Researcher: The target is a putative thioesterase domain-containing protein from Anaerotignum: MDTKAFTSFLHSNIPLTEFMDIQAETYTPEKMVLSVPFAQNKNDKNTGFAGSISALMTVCGWSVMYANFHELLPKGNIVAQKTQLRYIAPITSDFRAECICNDPESKQALLDSFAERGKGKLILNIQCFCGDLLAAEMEATYYITK

The starting antibody Fv, numbered sequentially along its heavy (HC) and light (LC) chains, is: VH: EVQLQQSGAELVKPGASVKLSCTASGFTFTKYFMHWVKQRPEQGLEWIGRIRPIDGDTKYDPKFQGKATITADTSSNTAYLQLSSLTSEDTAVYYCARMSYDAYWGQGTTLTVSS VL: DIVLTQSQKFMSTSVGDRVSVTCKASQNVDNLLAWYQQKPGQSPKALIYSAIYRESGVPDRFTGSGSGTDFTLTISNVQSEDLAEYFCQQYKSYPRTFGGGTKLEIK

Predicted starting complex, target first:
């Protein structure tokens, strides 16, 4: 699935992503980059809306889970369990979330646990950038269950 | 305290290669882009490129494509700039930097290319 | 490439005065513009990010303004230690680019 197809998939299955105008810039099992325009995602102070930042980063981590484990979805569901988000600097232009997932052992551990126990988890670190500025960071726990 | 410690001055002959280093401390090296900047008196500041240390992703100014290679070693918190096929045009001060927000610049490395 | 033009290469001012350093971008950079100060013999020091926000530890007399293509660094109540070269830098697009610099002299 290329980035245009994944963008359409997101908008069709998660309507908020269409309202935010989320675009997939990179879609691979190892790296996810999702972007949004500032105009639809700003607050009353003309900075990035904290809710949009959180949603974009959460969808970015979810998209990594989907890219790696979508073949399990007939028998399981991807859920976000816990997020810890730190806002670092104000966002004042178009912004993006990036998630790197390059640990094969962690992916295999999820697969083994799902096969044995009916659930597996992965802890992902997501960053939000505005240009080169690191504006927020999130640690998120995702599960695939049942 | 954030610090970027650059390698010492270099004097090299035309046609050679050189590898400059920049060692980071006081912050999580893998969370920030590391940039390299060239400074000459008449040319000002020129952005060479940057690396994201966690995945090795690089971007270069097209003018430095083929001239410069940026790498990073996350085990030593060190970014590198390799310059190849050196000419007198490569004589400059080279900076590593963490840019944009909470920015820090290294002290600079003077490179002299002389026959 | 986005070209940043600092039309004044040299400026002269007096202690206590107000001076404005300008930077014009060839294309819209939103507010993704930084200002740096470089004193003689030193590496650059960050002053402003996102066009208007001061970096930690930067005196209140330094203010950034503008967006899009026209940007200004204003130094109010100029001090003798403000003798430096000032550069703008855009981070909207690759390659990242710098302005040509403005040397501020204190008379």
């Amino acid at each position: 699935m290329d980035t245009k197809a994944f963008t359409s998939f997101l908008h069709s299955n998660i309507p908020l992503t269409e309202f935010m105008d989320i675009q997939a810039e990179t879609y691979t099992p190892e790296k996810m980059v999702l972007s949004v325009p500032f105009a639809q995602n700003k607050n009353d102070k003309n900075t990035g809306f904290a809710g949009s930042i959180s949603a974009l980063m959460t969808v970015c981590g979810w998209s990594v889970m989907y890219a790696n484990f979508h073949e399990l979805l007939p028998k399981g569901n991807i859920v976000a369990q816990k997020t810890q988000l730190r806002y670092i600097a104000p966002i004042t232009s178009d912004f993006r979330a990036e998630c790197i997932c390059n640990d094969p052992e962690s992916k295999q551990a999820l697969l083994d646990s799902f096969a044995e126990r009916g659930k597996g988890k992965l802890i992902l670190n997501i960053q939000c950038f505005c240009g080169d500025l690191l504006a927020a960071e999130m640690e998120a726990t995702y599960y695939i269950t049942k | 305290e954030v610090q970027l410690q650059q390698s010492g001055a270099e004097l090299v002959k035309p046609g050679a290669s050189v590898k400059l280093s920049c060692t980071a401390s006081g912050f999580t090296f893998t969370k920030y882009f590391m940039h390299w900047v060239k400074q000459r008196p008449e040319q000002g500041l020129e952005w060479i490129g940057r690396i994201r240390p966690i995945d090795g992703d690089t971007k270069y100014d097209p003018k430095f494509q083929g001239k410069a290679t940026i790498t990073a070693d996350t085990s030593s918190n060190t970014a590198y700039l390799q310059l190849s096929s050196l000419t007198s045009e490569d004589t400059a001060v080279y900076y590593c930097a963490r840019m944009s927000y909470d920015a820090y610049w290294g002290q600079g490395t003077t490179l002299t290319v002389s026959s | 490439d986005i070209v940043l033009t600092q039309s004044q290469k040299f400026m002269s001012t007096s202690v206590g005065d107000r001076v404005s350093v300008t930077c014009k971008a060839s294309q819209n950079v939103d507010n993704l513009l930084a200002w740096y100060q470089q004193k003689p013999g030193q590496s650059p020091k960050a002053l402003i990010y996102s066009a208007i926000y001061r970096e930690s530890g930067v005196p209140d007399r330094f203010t950034g303004s503008g967006s899009g293509t026209d940007f200004t660094l204003t130094i109010s109540n100029v001090q003798s230690e403000d003798l430096a070269e000032y550069f703008c830098q855009q981070y909207k697009s690759y390659p990242r680019t710098f302005g040509g610099g403005t040397k501020l002299e204190i008379k």

Modeller: Every structure and outcome here is computed, and nothing has been measured.

Researcher: What does the first trial, HC Ser100Gly/LC Asn31Met, do?

Modeller: It outperforms the starting design in silico and becomes the parent. In CDR-H3, Ser100 lies against target Asp132, whereas glycine only grazes Asp132 and Leu133. In CDR-L1, methionine keeps asparagine's contact with target Thr92. Its nonpolar chain may suit threonine's methyl group, but either substitution could be responsible.

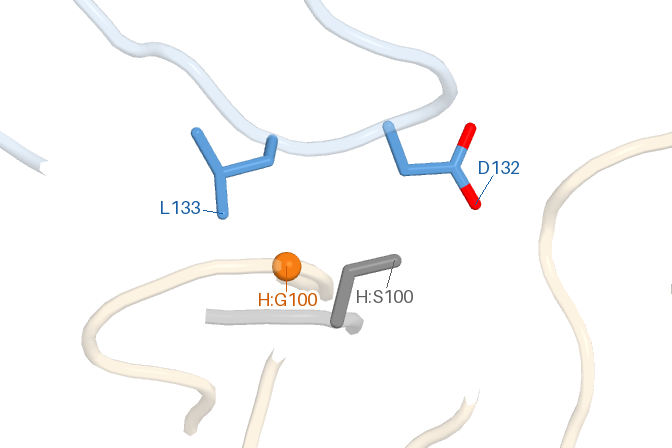
HC Ser100Gly beside target Asp132 and Leu133, with the old side chain gray, the new orange and target residues blue. Here and below, any dashes link polar atoms that lie close in one sampled model; the description keeps to bonds found in a majority of the models.

Researcher: And HC Asp55Phe/LC Leu32Lys?

Modeller: That pair is far less likely to bind, by the model, and has no reliable pose. In the parent, CDR-H2 Asp55 forms a salt bridge with target Lys31, and CDR-L1 Leu32 rests on target Ser93 and Cys130. Losing the charge pair or burying a lysine could each be costly.

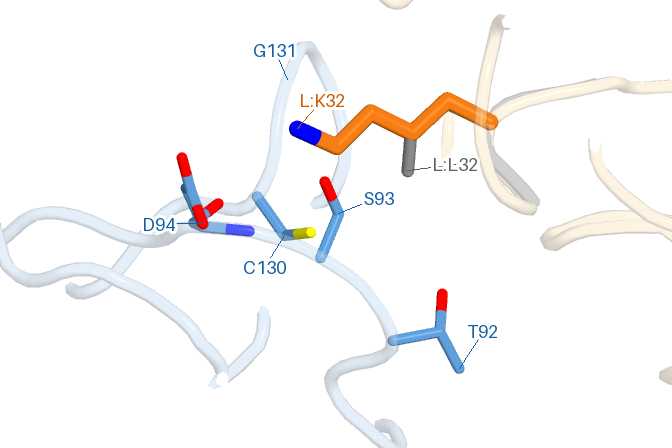
LC Leu32Lys overlaid on the parent's pose, near target Ser93 and Cys130.

Researcher: What about HC Tyr101His with LC Asp30Ser/Leu32Phe/Arg96Val?

Modeller: It underperforms badly in silico, with no dependable placement. The substitutions disturb Tyr101's packing on target Ile88, Ala89 and Leu133, Asp30's hydrogen bond to target Ser93, Leu32's fit nearby, and Arg96's salt bridge to target Asp132. Their effects cannot be separated.

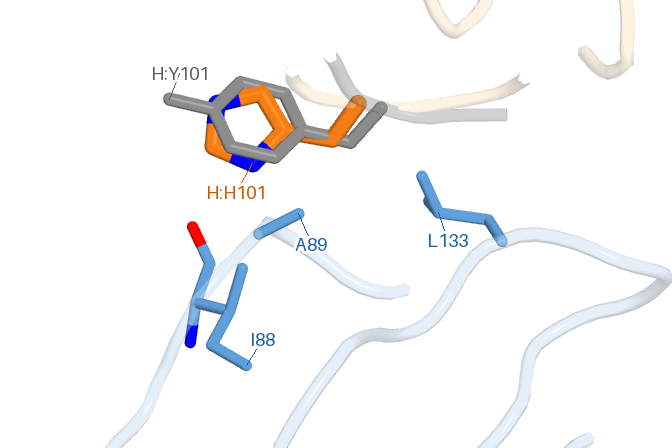
HC Tyr101His with target Ile88, Ala89 and Leu133.

Researcher: How does HC Lys31Gly/Asp57Val/Met99Arg with LC Met31Thr fare?

Modeller: It is expected to reduce affinity sharply, and its pose is uncertain. Glycine cannot reproduce the salt bridge from HC Lys31, in CDR-H1, to target Glu137. That is one plausible cause, but LC Met31 also contacts target Thr92 in the parent, while HC Asp57 and Met99 touch the target lightly.

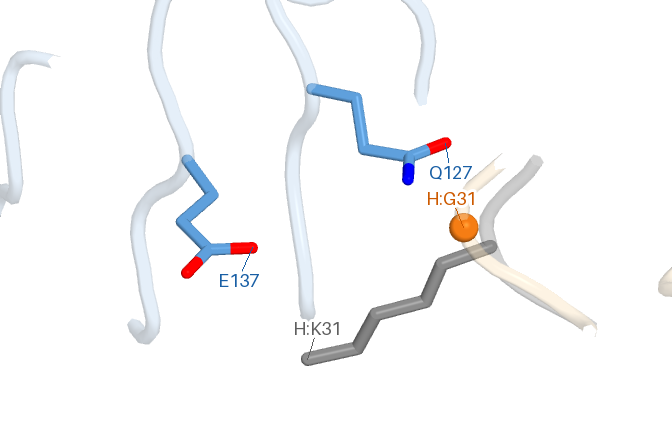
HC Lys31Gly with target Gln127 and Glu137.

Researcher: And LC Tyr91Leu alone?

Modeller: This is expected to help, and it is carried forward. The CDR-L3 tyrosine presses against target Gly131 and Asp132. Leucine merely brushes them, while HC Phe33 gains contact with Asp132. Dropping the hydroxyl or some bulk may let that loop settle more comfortably.

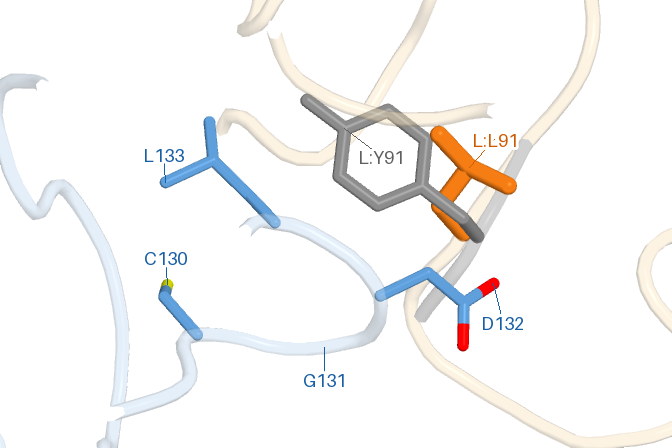
LC Tyr91Leu beside target Gly131 and Asp132.

Researcher: What does HC Ile54Leu change?

Modeller: Predicted binding is about the same, so the parent stays. Both side chains sit against target Ile100, suggesting that this hydrophobic contact from CDR-H2 tolerates either branching pattern.

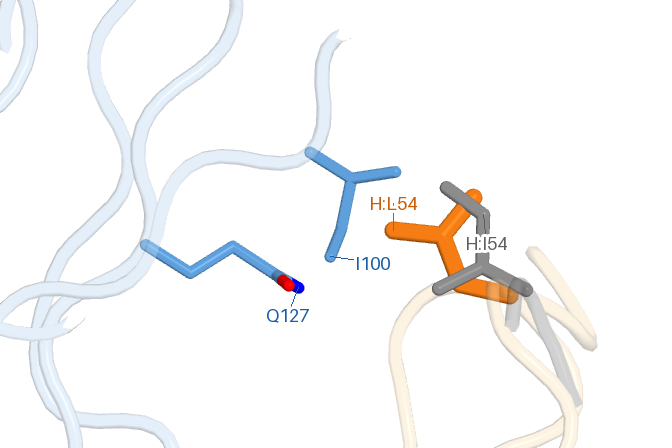
HC Ile54Leu with target Ile100 and Gln127.

Researcher: And HC Asp57Glu, in the same loop?

Modeller: It performs much like the parent in silico and is not kept. Aspartate hardly reaches target Lys31, whereas the longer glutamate forms a salt bridge. That may add little because HC Asp55 already pairs with this lysine.

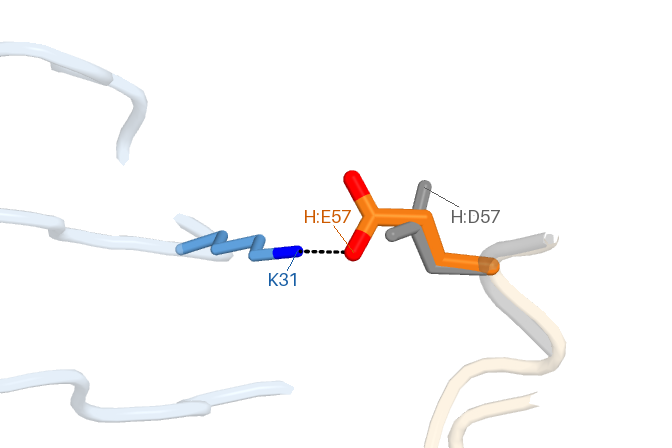
HC Asp57Glu with target Lys31.

Researcher: What happens with HC Lys31Thr?

Modeller: It is expected to hurt. The lysine has a salt bridge to target Glu137 and a backbone hydrogen bond to Gln127. Threonine, short and neutral, loses both and only skims Gln127 and Phe129. Those losses apparently outweigh both removing a positive charge near target Arg86 and gaining a hydrogen bond from LC Tyr94 to target Asp132.

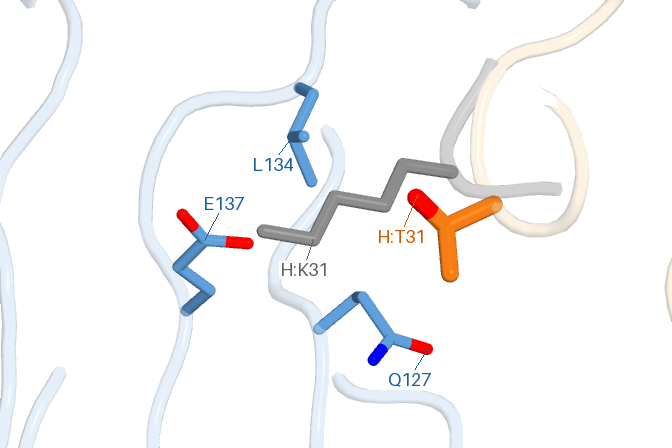
HC Lys31Thr with target Gln127, Leu134 and Glu137.

Researcher: And LC Tyr53Gly?

Modeller: The variant is less likely to bind, by the model. This CDR-L2 ring lies on target Pro90, a favorable aromatic pairing that glycine cannot offer. LC Tyr49 also loses target Leu133, and HC Phe33 loses Asp132, so the ring may steady more than its own contact.

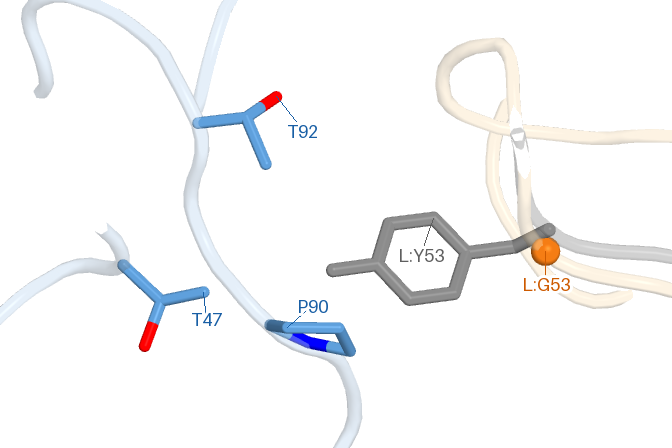
LC Tyr53Gly near target Thr47, Pro90 and Thr92.

Researcher: How about HC Arg52Asn/Ile54Leu/Tyr101Lys with LC Leu91Phe?

Modeller: The combination is expected to enhance affinity and becomes the parent. Asn52 gives up arginine's salt bridge to target Glu98 and hydrogen bond to Gln127, but removes a like charge beside target Lys31. Leu54 stays on target Ile100. Lys101 trades tyrosine's broader packing for a hydrogen bond to the target Ile88 backbone, still touching Ala89. Phe91 restores close contact with target Gly131 and Asp132 without a hydroxyl. Only Ile54Leu has been tried alone, with little effect, so the credit is unassigned.

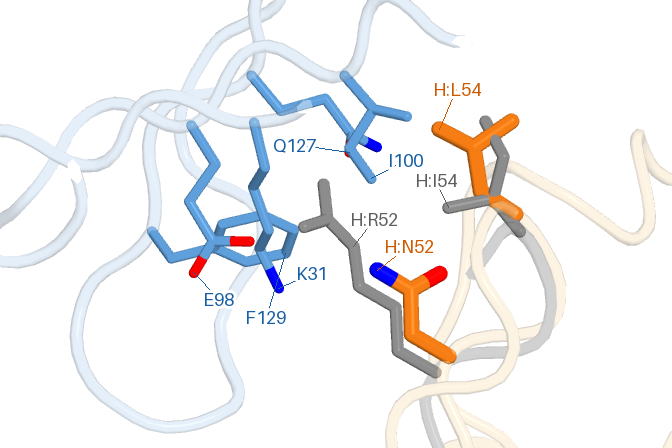
HC Arg52Asn/Ile54Leu with target Lys31, Glu98, Ile100 and Gln127.

Researcher: What comes of HC Asp55Gly/LC Tyr94Asn?

Modeller: Predicted affinity falls steeply. Glycine loses the salt bridge to target Lys31 and most contact with Ile100, and LC position 94 loses its light touch on target Asp132. HC Tyr32 and Leu54 also slip off target Leu134 and Ile100. Asp55 may anchor this side, though the LC substitution could contribute.

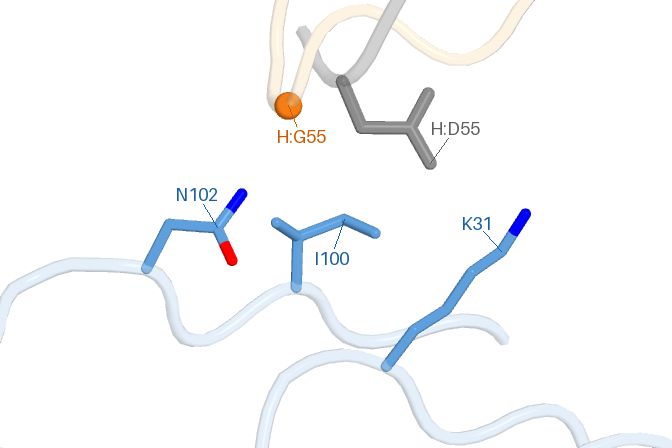
HC Asp55Gly with target Lys31, Ile100 and Asn102.

Researcher: And HC Met99Tyr/LC Gln89His?

Modeller: It underperforms the parent in silico. Both original residues just reach target Asp132. Tyr99 now packs against it, while His89 makes no stable target contact and LC Arg96 loses its packing there. The added ring may crowd the aspartate's existing partner.

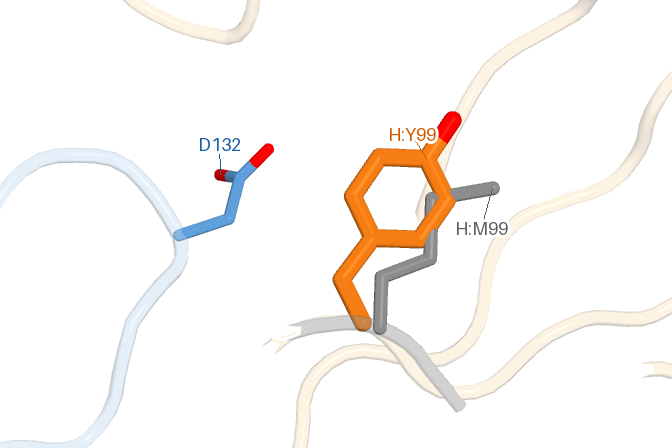
HC Met99Tyr with target Asp132.

Researcher: What about LC Phe91Leu/Arg96Tyr?

Modeller: No real change in affinity is expected, and the parent stands. Leu91 only grazes target Gly131. Tyr96 replaces the salt bridge to target Asp132 with a hydrogen bond, while HC Arg50 forms a new salt bridge and LC Tyr94 a hydrogen bond to it. These new partners seem to compensate.

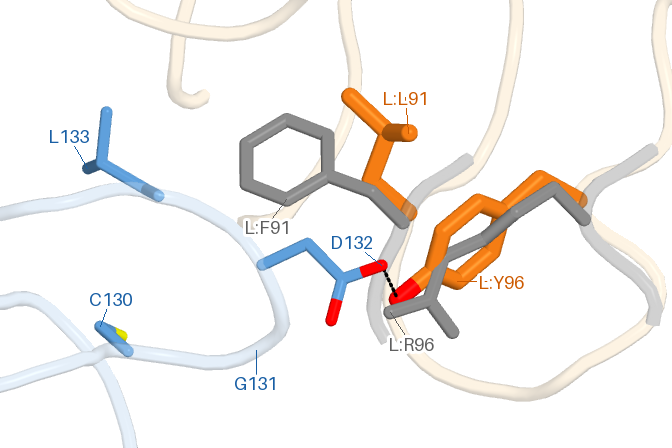
LC Phe91Leu/Arg96Tyr with target Gly131, Asp132 and Leu133.

Researcher: And HC Phe33His/Asp55Tyr with LC Tyr49Pro/Arg96Asn?

Modeller: It is much less likely to bind, by the model. His33 stays on target Phe129 and hydrogen-bonds to Asp132, which Asn96 scarcely reaches but HC Arg50 pairs with. Tyr55 keeps target Ile100 and hydrogen-bonds to the Asn125 backbone, but forfeits the salt bridge. Pro49, in the framework, loses target Leu133. HC Lys31 and Lys101 also lose their hydrogen bonds. The new polar contacts apparently cannot offset such widespread losses.

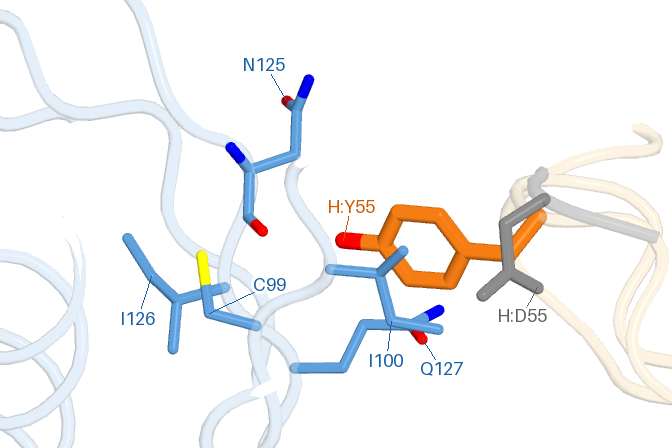
HC Asp55Tyr near target Ile100 and Asn125, with the parent overlaid on the variant's pose.

Researcher: Which design comes out best overall?

Modeller: The current parent, with HC Arg52Asn/Ile54Leu/Ser100Gly/Tyr101Lys and LC Asn31Met/Tyr91Phe relative to the start. It far outperforms the start in silico, with a confidently predicted interface: VH: EVQLQQSGAELVKPGASVKLSCTASGFTFTKYFMHWVKQRPEQGLEWIGRINPLDGDTKYDPKFQGKATITADTSSNTAYLQLSSLTSEDTAVYYCARMGKDAYWGQGTTLTVSS VL: DIVLTQSQKFMSTSVGDRVSVTCKASQNVDMLLAWYQQKPGQSPKALIYSAIYRESGVPDRFTGSGSGTDFTLTISNVQSEDLAEYFCQQFKSYPRTFGGGTKLEIK

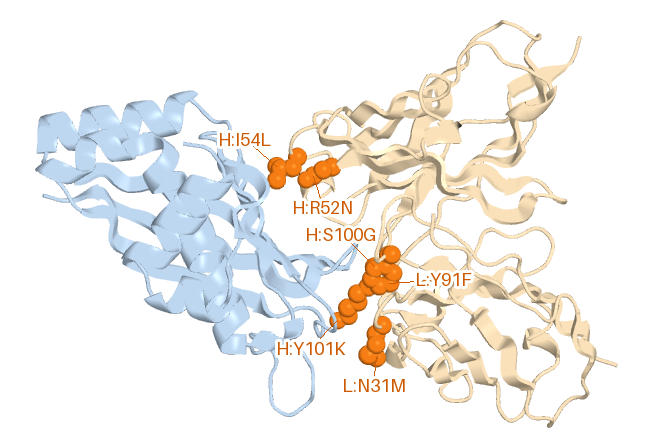
The final complex, with the target pale blue, the binder pale orange and substituted side chains as orange spheres.

Researcher: What does this target want from a binder?

Modeller: The predictions favor complementary charges: lysine at HC 31 for target Glu137, aspartate at HC 55 for target Lys31, and a positive partner for target Asp132, whether LC Arg96 or HC Arg50. Hydrogen bonds from LC Asp30 to target Ser93 and HC Lys101 to the target Ile88 backbone accompany them.

They also favor an aromatic ring at LC 53 over target Pro90, leucine or isoleucine at HC 54 against target Ile100, and leucine or phenylalanine at LC 91. LC Tyr49 and HC Tyr32 and Phe33 cover target Leu133, Leu134 and Phe129, respectively, while LC Met31 and Leu32 rest on target Thr92 and Ser93.

The clearest things to avoid are threonine at HC 31 and glycine at LC 53. Replacing HC Asp55 or crowding target Asp132 also looks risky, though that evidence comes from combined substitutions.